Biochemist: This site mixes tyrosine and proline rings with charges of both signs. How does a small helical protein cover the greasy parts without stranding the charged ones? The target is a GNAT family acetyltransferase from Mucilaginibacter, and the minibinder has 69 residues.

Target: MIQTRPAGEGDIPAMIPLIYDLGYPAPADEIKVRLENILRLKEFRTLLAVTDDGQIVGMIGMTENYGYEHNAKYIRVLALVTGKDFRNMGVGKVLMMEAEKWATEIDAYMIVLTSGMRDERKTAHAFYQHIGYELKSYGFVKRLK

Starting binder: MKELLLEMAENAKTSEEQRAVASIWNELRDSVDNAADQKGLSEETRKEIEEMYDFLEEWKDKMKEVFTR

Computed backbone of the complex, before any changes:
């Protein structure tokens, strides 16, 4: 059985490997600092997926936001990852259900996320479309560092 | 080439060395992504790109193993 709970600073050692599984390898001490900063910010909400015996098997990171186009808030999912050894256990669906629960709690008008359009990302696209998300727009990026 | 890249992860002991390996991984991932986005690719080329993604995953796993010791 998979349950969810908020992440705390004591969870950071277990979260670091998940950042690699998310696809962002880096020195562990840099990841630690990034996670410490994120966990201290009020607009971020980080939830962990946990088994009955306390194993952390996934995480979702998200923010609540206003935009200039609506009076209601929206949620942006910034990270959704299942640990490599725990795939196919429904962890991603459980975590996205919690995001939708939070969206309802804050009366958000939408949840947004970015996923790649490339062939390698087809499984992620199928997952999001299966749970009701639509592909809507392009993003533009300029690297400054 | 693959063996060299896996060795670079195994031998990266300092944060600076680990950052260098991770940076190279990221650049290669971006290049493979750009190649995969091309239209009209042959089945053979698509298979080769999938093999590159398999290696990127293996290399990332080696970094995870070594950098989080």
């Amino acid at each position: 059985m998979i349950q969810t709970r908020p992440a705390g600073e004591g969870d950071i050692p277990a979260m670091i490997p998940l950042i690699y599984d998310l696809g962002y390898p880096a020195p562990a001490d840099e990841i630690k600092v990034r996670l410490e900063n994120i966990l201290r910010l009020k607009e971020f909400r980080t939830l962990l997926a946990v088994t009955d015996d306390g194993q952390i098997v996934g995480m979702i990171g998200m923010t609540e936001n206003y935009g200039y186009e609506h009076n209601a808030k929206y949620i942006r999912v910034l990270a959704l990852v299942t640990g490599k050894d725990f795939r196919n256990m429904g962890v991603g669906k459980v975590l996205m259900m919690e995001a939708e629960k939070w969206a309802t709690e804050i009366d958000a008008y939408m949840i947004v996320l970015t996923s790649g359009m490339r062939d390698e990302r087809k499984t992620a696209h199928a997952f999001y479309q299966h749970i009701g998300y639509e592909l809507k727009s392009y993003g533009f990026v300029k690297r400054l560092k | 080439m693959k063996e060299l890249l896996l060795e670079m992860a195994e031998n990266a002991k300092t944060s600076e060395e680990q950052r260098a390996v991770a940076s190279i991984w990221n650049e290669l991932r971006d290049s493979v992504d750009n190649a995969a986005d091309q239209k009209g690719l042959s089945e053979e080329t698509r298979k080769e790109i999938e093999e590159m993604y398999d290696f990127l995953e293996e290399w990332k796993d080696k970094m995870k193993e070594v950098f989080t010791r």

Structural biologist: The binder's second helix faces the target's Pro25, Pro27 and Arg118, while its third faces Pro17, Tyr20, Asp21 and Lys84. Every structure and binding outcome here is computed; none is measured.

Biochemist: With the starting binder as the current lead, how would K64R change engagement with the target?

Structural biologist: It is predicted to weaken engagement. On the third helix, lysine and arginine both lie against the target's Pro17 and Tyr20 and pair with Asp21, so the contacts don't explain the loss.

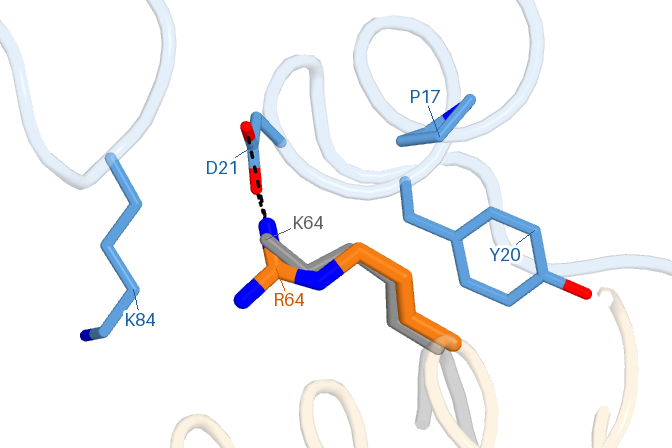
K64R near target Pro17, Tyr20 and Asp21, with the old side chain gray, the new one orange and target residues blue. Each close-up shows one of several predicted models, with close polar atoms joined by dashes; the text goes by what most predictions agree on, which may be fewer bonds.

Biochemist: True or false: R46A/E57K changes binding very little.

Structural biologist: False; predicted binding deteriorates. Binder position 46 makes no lasting contact either way, but Glu57 forms a salt bridge with target Lys84 that lysine cannot. That charge reversal is the likelier cause.

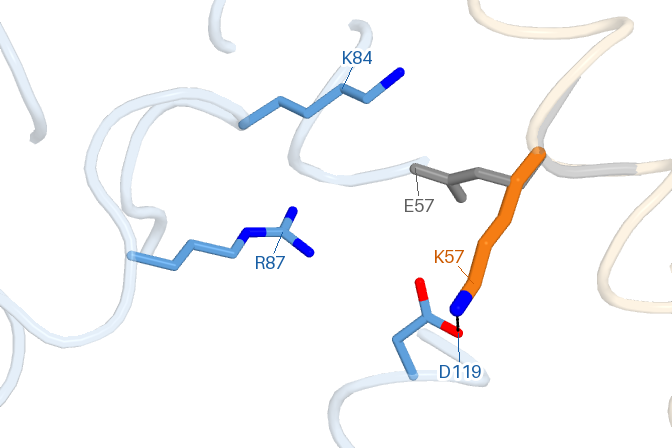
E57K with target Lys84, Arg87 and Asp119.

Biochemist: What does D37T/F67Q do to affinity?

Structural biologist: Predicted affinity decreases. Threonine gives up binder Asp37's salt bridge to target Arg118. Glutamine still touches target Tyr20 and reaches Pro27 and Ala28, but replaces an aromatic ring with a polar amide. Either swap could be responsible.

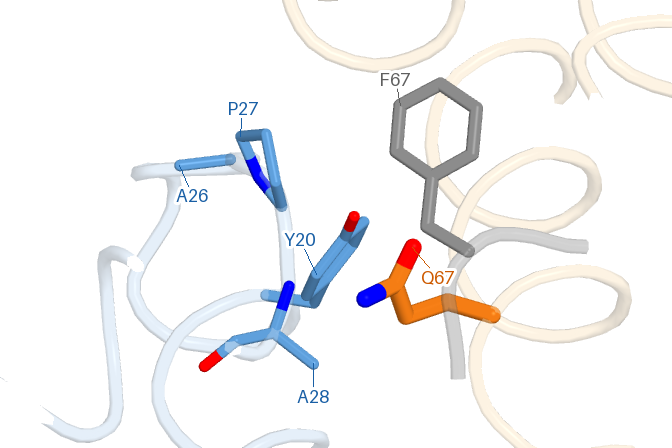
F67Q with target Tyr20, Pro27 and Ala28.

Biochemist: Does K60L/K64R make a better or a worse binder?

Structural biologist: A worse one, by prediction. Leucine keeps binder Lys60's contacts with target Tyr20 and Pro25 but loses its hydrogen bond to the Tyr20 backbone. Binder Arg64 sits near the like-charged target Lys84. Since K64R is unfavorable alone, leucine's share is unclear.

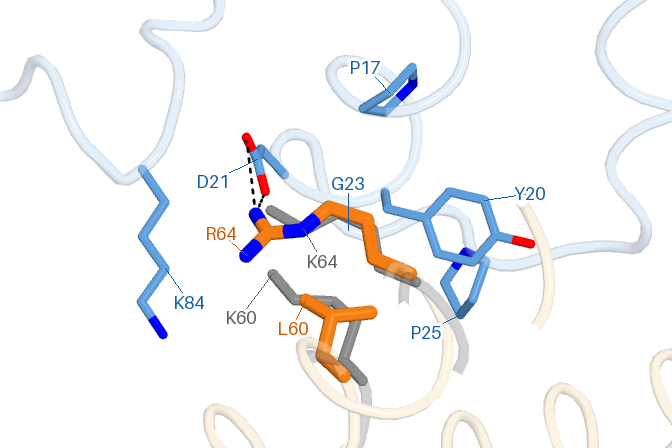
K60L/K64R with target Tyr20, Asp21, Pro25 and Lys84.

Biochemist: Will the target be bound less tightly after K60E?

Structural biologist: Yes, less tightly in the model. Glutamate also rests against target Tyr20 and Pro25 without that backbone hydrogen bond. A carboxylate probably sits poorly among these rings, with the target's Asp21 nearby.

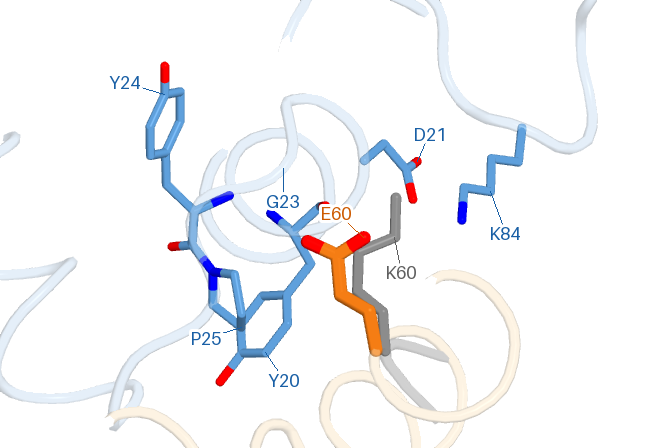
K60E with target Tyr20, Asp21 and Pro25.

Biochemist: Does D30E/K60M bring about stronger binding?

Structural biologist: Yes, stronger binding is predicted, and this variant becomes the current lead. On the second helix, the longer Glu30 reaches target Arg118 for a salt bridge. Met60 forgoes the backbone hydrogen bond but covers target Gly23 as well as Tyr20 and Pro25. A flexible nonpolar chain plausibly suits that surface, though neither swap is isolated.

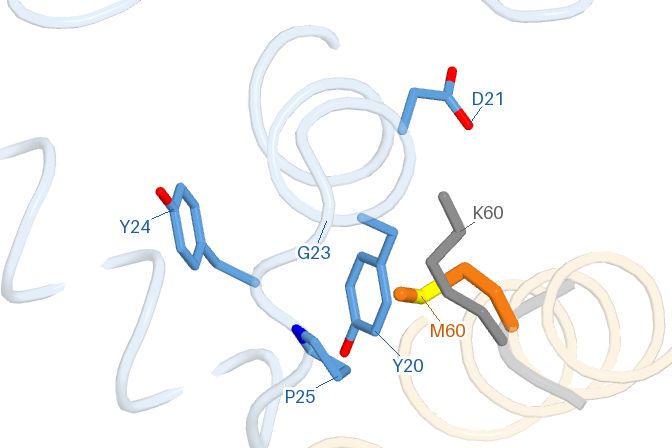
K60M with target Tyr20, Gly23 and Pro25.

Biochemist: How would Q18Y/D61W change engagement?

Structural biologist: Predicted engagement weakens greatly. In the current lead, Gln18 touches target Pro27 and Asp61 pairs with target Lys84. The two bulky rings may not fit, but the variant cannot be placed reliably, so its contacts are unknown.

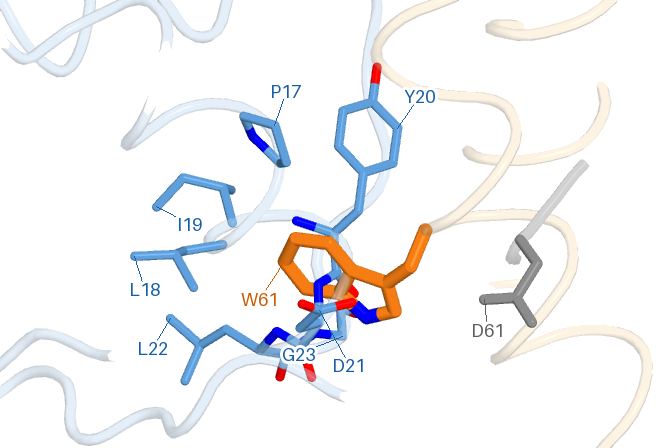
D61W laid onto the earlier design's pose, with target Tyr20, Asp21 and Leu22.

Biochemist: True or false: S31A/K64R/V66E makes little difference to binding.

Structural biologist: False; modelled binding deteriorates. Binder positions 31 and 66 stay clear of the target, and Arg64 keeps lysine's partners, while binder Glu57 loses some packing against target Lys84. The result fits K64R's earlier showing without singling it out.

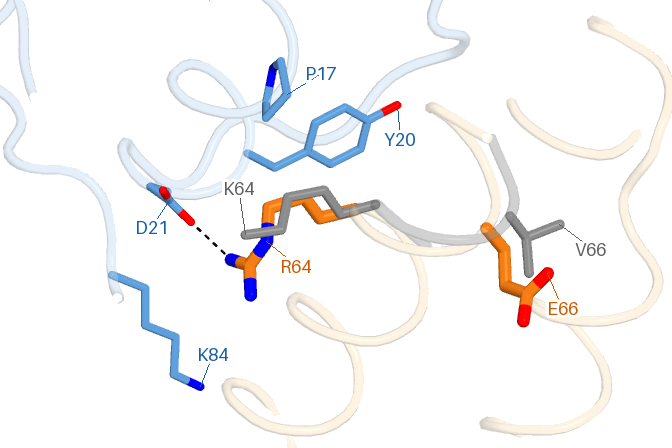
K64R and V66E with target Pro17, Tyr20, Asp21 and Lys84.

Biochemist: Evaluate the effect of K64R/F67W on affinity.

Structural biologist: Computed affinity decreases. Tryptophan keeps phenylalanine's contact with target Tyr20 and adds Ala26, while binder Arg64 keeps the usual partners. The arginine's cost could be masking whatever the larger ring offers.

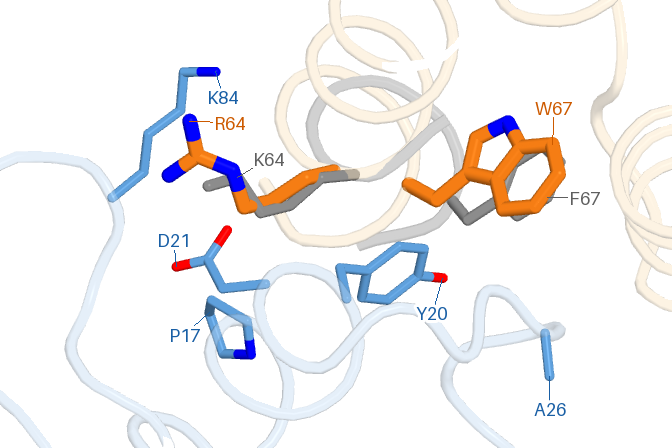
K64R/F67W with target Tyr20, Asp21 and Ala26.

Biochemist: Is the binder better or worse with R29K/N34D/F67W?

Structural biologist: Better, the prediction says, so this becomes the current lead. Trp67 again spans target Tyr20 and Ala26, now with binder Lys64 intact. Binder Arg29 lay against the like-charged target Arg118, whereas lysine stays away; Asp34 has no persistent partner here. Broader ring contact and less repulsion may both help.

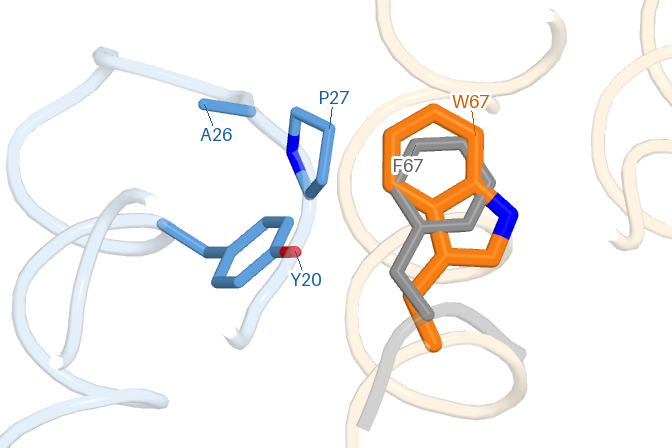
F67W with target Tyr20, Ala26 and Pro27.

Biochemist: Will K29L/Y53L/K64M loosen the hold on the target?

Structural biologist: Yes, a far looser hold is expected. Met64 still touches target Pro17 and Tyr20 but cannot form the salt bridge to Asp21. Leu29 picks up target Arg118, while Leu53 drops tyrosine's contact with target Glu120. The missing charge pair is a reasonable suspect, though three swaps share the result.

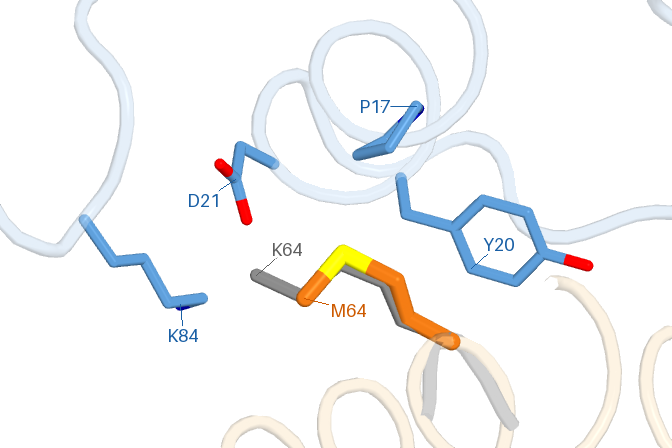
K64M with target Pro17, Tyr20 and Asp21.

Biochemist: Does E30P/K64V strengthen binding?

Structural biologist: No, predicted binding weakens sharply, and no trustworthy arrangement of the complex emerges. Binder Glu30 has no stable partner in the current lead, but proline could disrupt the second helix. Valine lacks both the reach and the charge that binder Lys64 offers target Asp21.

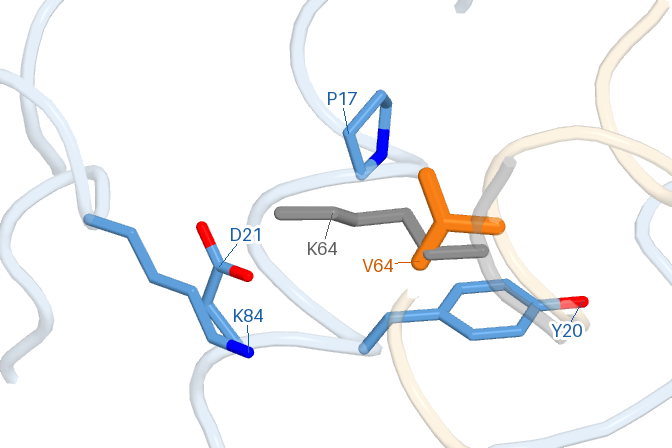
K64V with target Pro17, Tyr20 and Asp21.

Biochemist: How would A36V/R46S affect engagement?

Structural biologist: It weakens engagement in the model. Neither binder position holds onto the target before or after, so contacts give no explanation. Valine and serine both favor helices less than the residues they replace, which might matter.

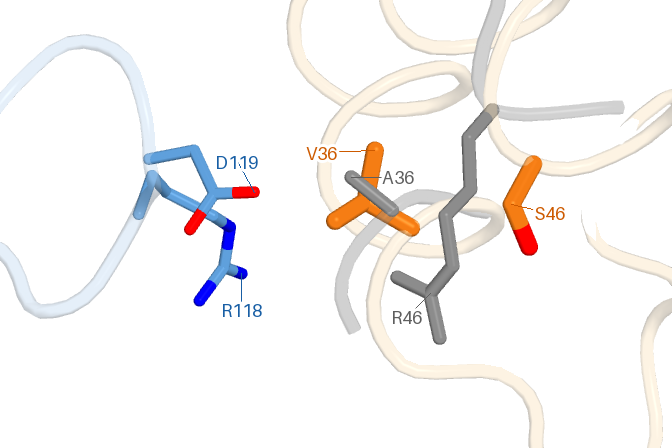
A36V/R46S with target Arg118 and Asp119.

Biochemist: True or false: W59L leaves binding much as it is.

Structural biologist: False; predicted binding improves, giving a new current lead. Neither side chain at this third-helix position engages the target. Elsewhere, binder Gln18 gains a hydrogen bond to the target's Ala28 backbone and Thr68 reaches Pro17. Binder Asp61 no longer crowds target Asp21, though Tyr53 loses target Glu120. I infer that the smaller residue lets the helices settle differently.

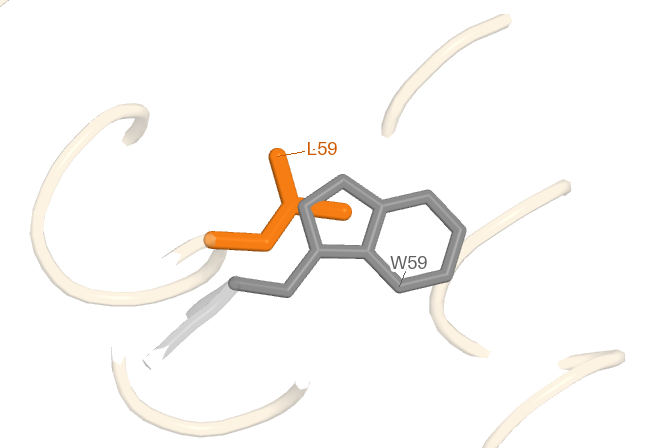
W59L, with no target residue close enough to be drawn.

Biochemist: What effect does D61I have on affinity?

Structural biologist: None discernible in the prediction, so the current lead keeps Asp61. Isoleucine loses the salt bridge to target Lys84 but still leans on that residue. Binder Glu57 also pairs with Lys84, perhaps making a second acid dispensable.

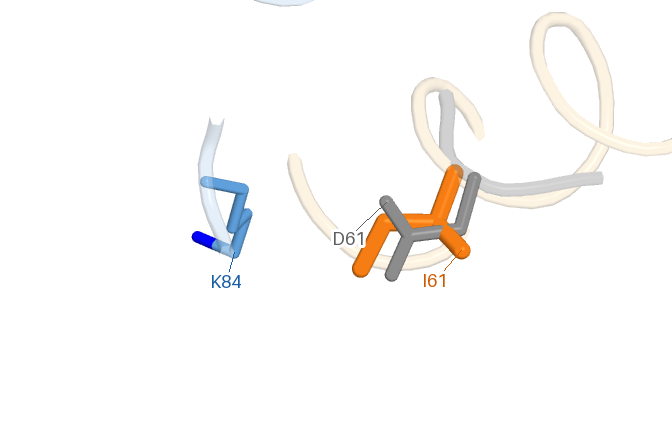
D61I with target Lys84.

Biochemist: Does A22M make the binder better or worse?

Structural biologist: Far worse, as modelled. On the second helix, Ala22 sits against target Pro25. Methionine adds Ala26, but binder Gln18 loses both target Pro27 and its hydrogen bond to Ala28, and Thr68 loses Pro17. The longer chain probably wedges the surfaces apart.

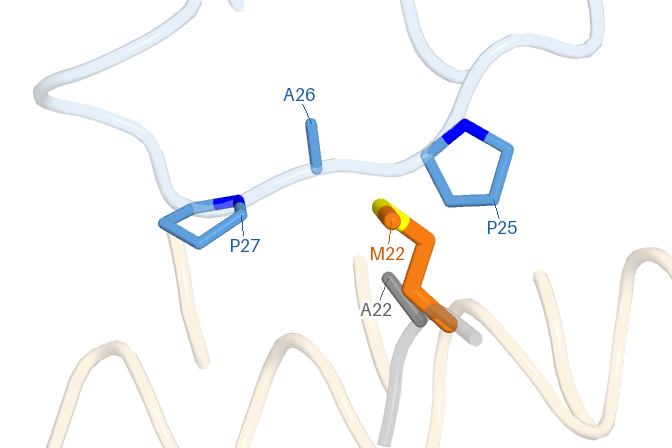
A22M with target Pro25, Ala26 and Pro27.

Biochemist: Will the target be held less tightly after M63N/K64Y/W67Y?

Structural biologist: Yes, much less tightly by prediction, with a pose too uncertain to read. All three original residues surround target Tyr20, with Met63 also meeting Pro25, Lys64 pairing with Asp21 and Trp67 reaching Ala26. The swaps plausibly dismantle that cluster.

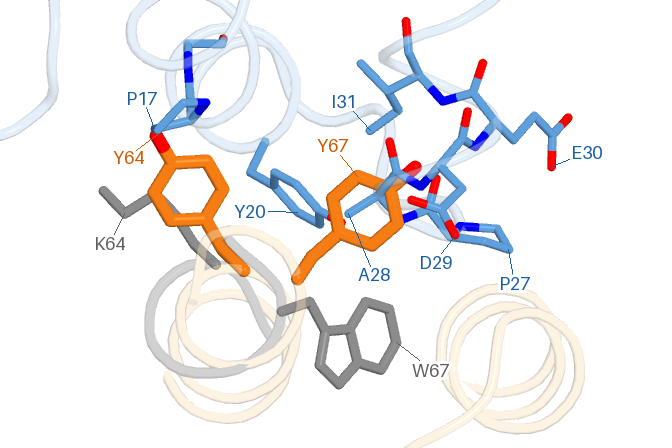
K64Y and W67Y laid onto the earlier design's pose, with target Pro17, Tyr20 and Pro27.

Biochemist: Does T68V give stronger binding than the current lead?

Structural biologist: No, computed binding weakens. Near the third helix's end, valine touches target Ile16, Pro17 and Tyr20 just as threonine does. However, binder Gln18 loses its hydrogen bond and Lys64 slips off Pro17, suggesting that removing the hydroxyl subtly alters the fit.

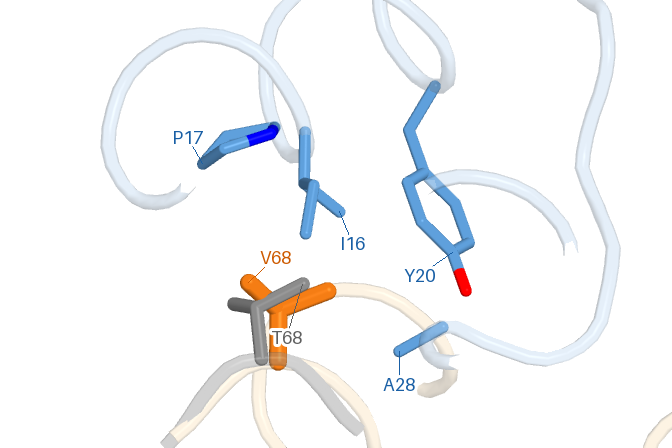
T68V with target Ile16, Pro17 and Tyr20.

Biochemist: How would D61S/K64R/W67Y change engagement?

Structural biologist: It is predicted to weaken engagement greatly. Ser61 offers target Lys84 only a hydrogen bond, and binder Glu57 loses Lys84 too, leaving it without either salt bridge. Tyr67 keeps target Tyr20 but misses Ala26. Arg64 adds a hydrogen bond to the target's Pro17 backbone, apparently too little to compensate.

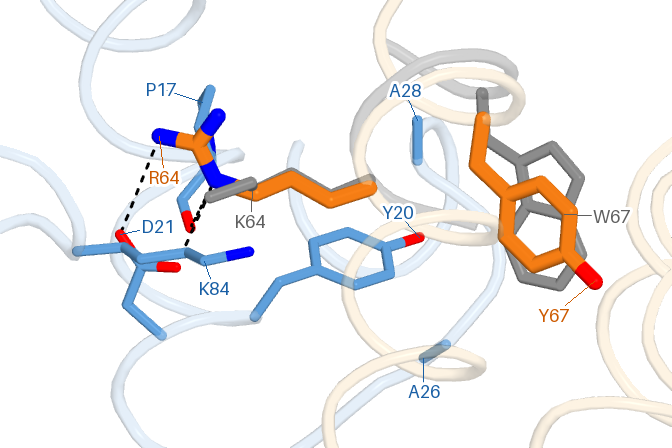
K64R and W67Y with target Pro17, Tyr20, Asp21 and Ala26.

Biochemist: Which design comes out best overall?

Structural biologist: The one carrying R29K/D30E/N34D/W59L/K60M/F67W. It is predicted to bind far better than the starting design, with a confidently modelled interface.

Final binder: MKELLLEMAENAKTSEEQRAVASIWNELKESVDDAADQKGLSEETRKEIEEMYDFLEELMDKMKEVWTR

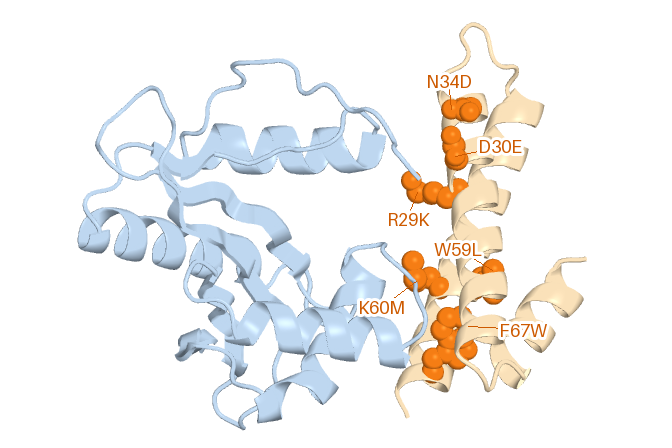
The whole final complex, with the target pale blue, the binder pale orange and side chains that differ from the start as orange spheres.

Biochemist: So what does this target want from a binder?

Structural biologist: The predictions favor a largely nonpolar cover for the target's Tyr20 and Pro25, edged with matching charges. Binder Met60, Met63 and Trp67 supply that cover, with Trp25 against Pro25 and Thr68 beside Tyr20, although the methionine at 60 and tryptophan at 67 arrive only alongside other swaps. Binder position 22 is best kept small, and Gln18 adds a backbone hydrogen bond nearby. Behind the interface, leucine is preferred to tryptophan at 59.

For the charges, the models favor binder Lys64 opposite target Asp21; every variant replacing it fares worse, even with arginine. Target Lys84 appears to want an acid at binder position 57, while 61 tolerates isoleucine. Target Arg118 is met by binder Asp33, Asp34 and Asp37, the last two forming salt bridges in the final model.

The predictions argue against bulk at binder position 22, an acid at 60 and valine at 68. Less certainly, because the swaps come in combination, they discourage lysine at 57, proline in the second helix and polar replacements around target Tyr20.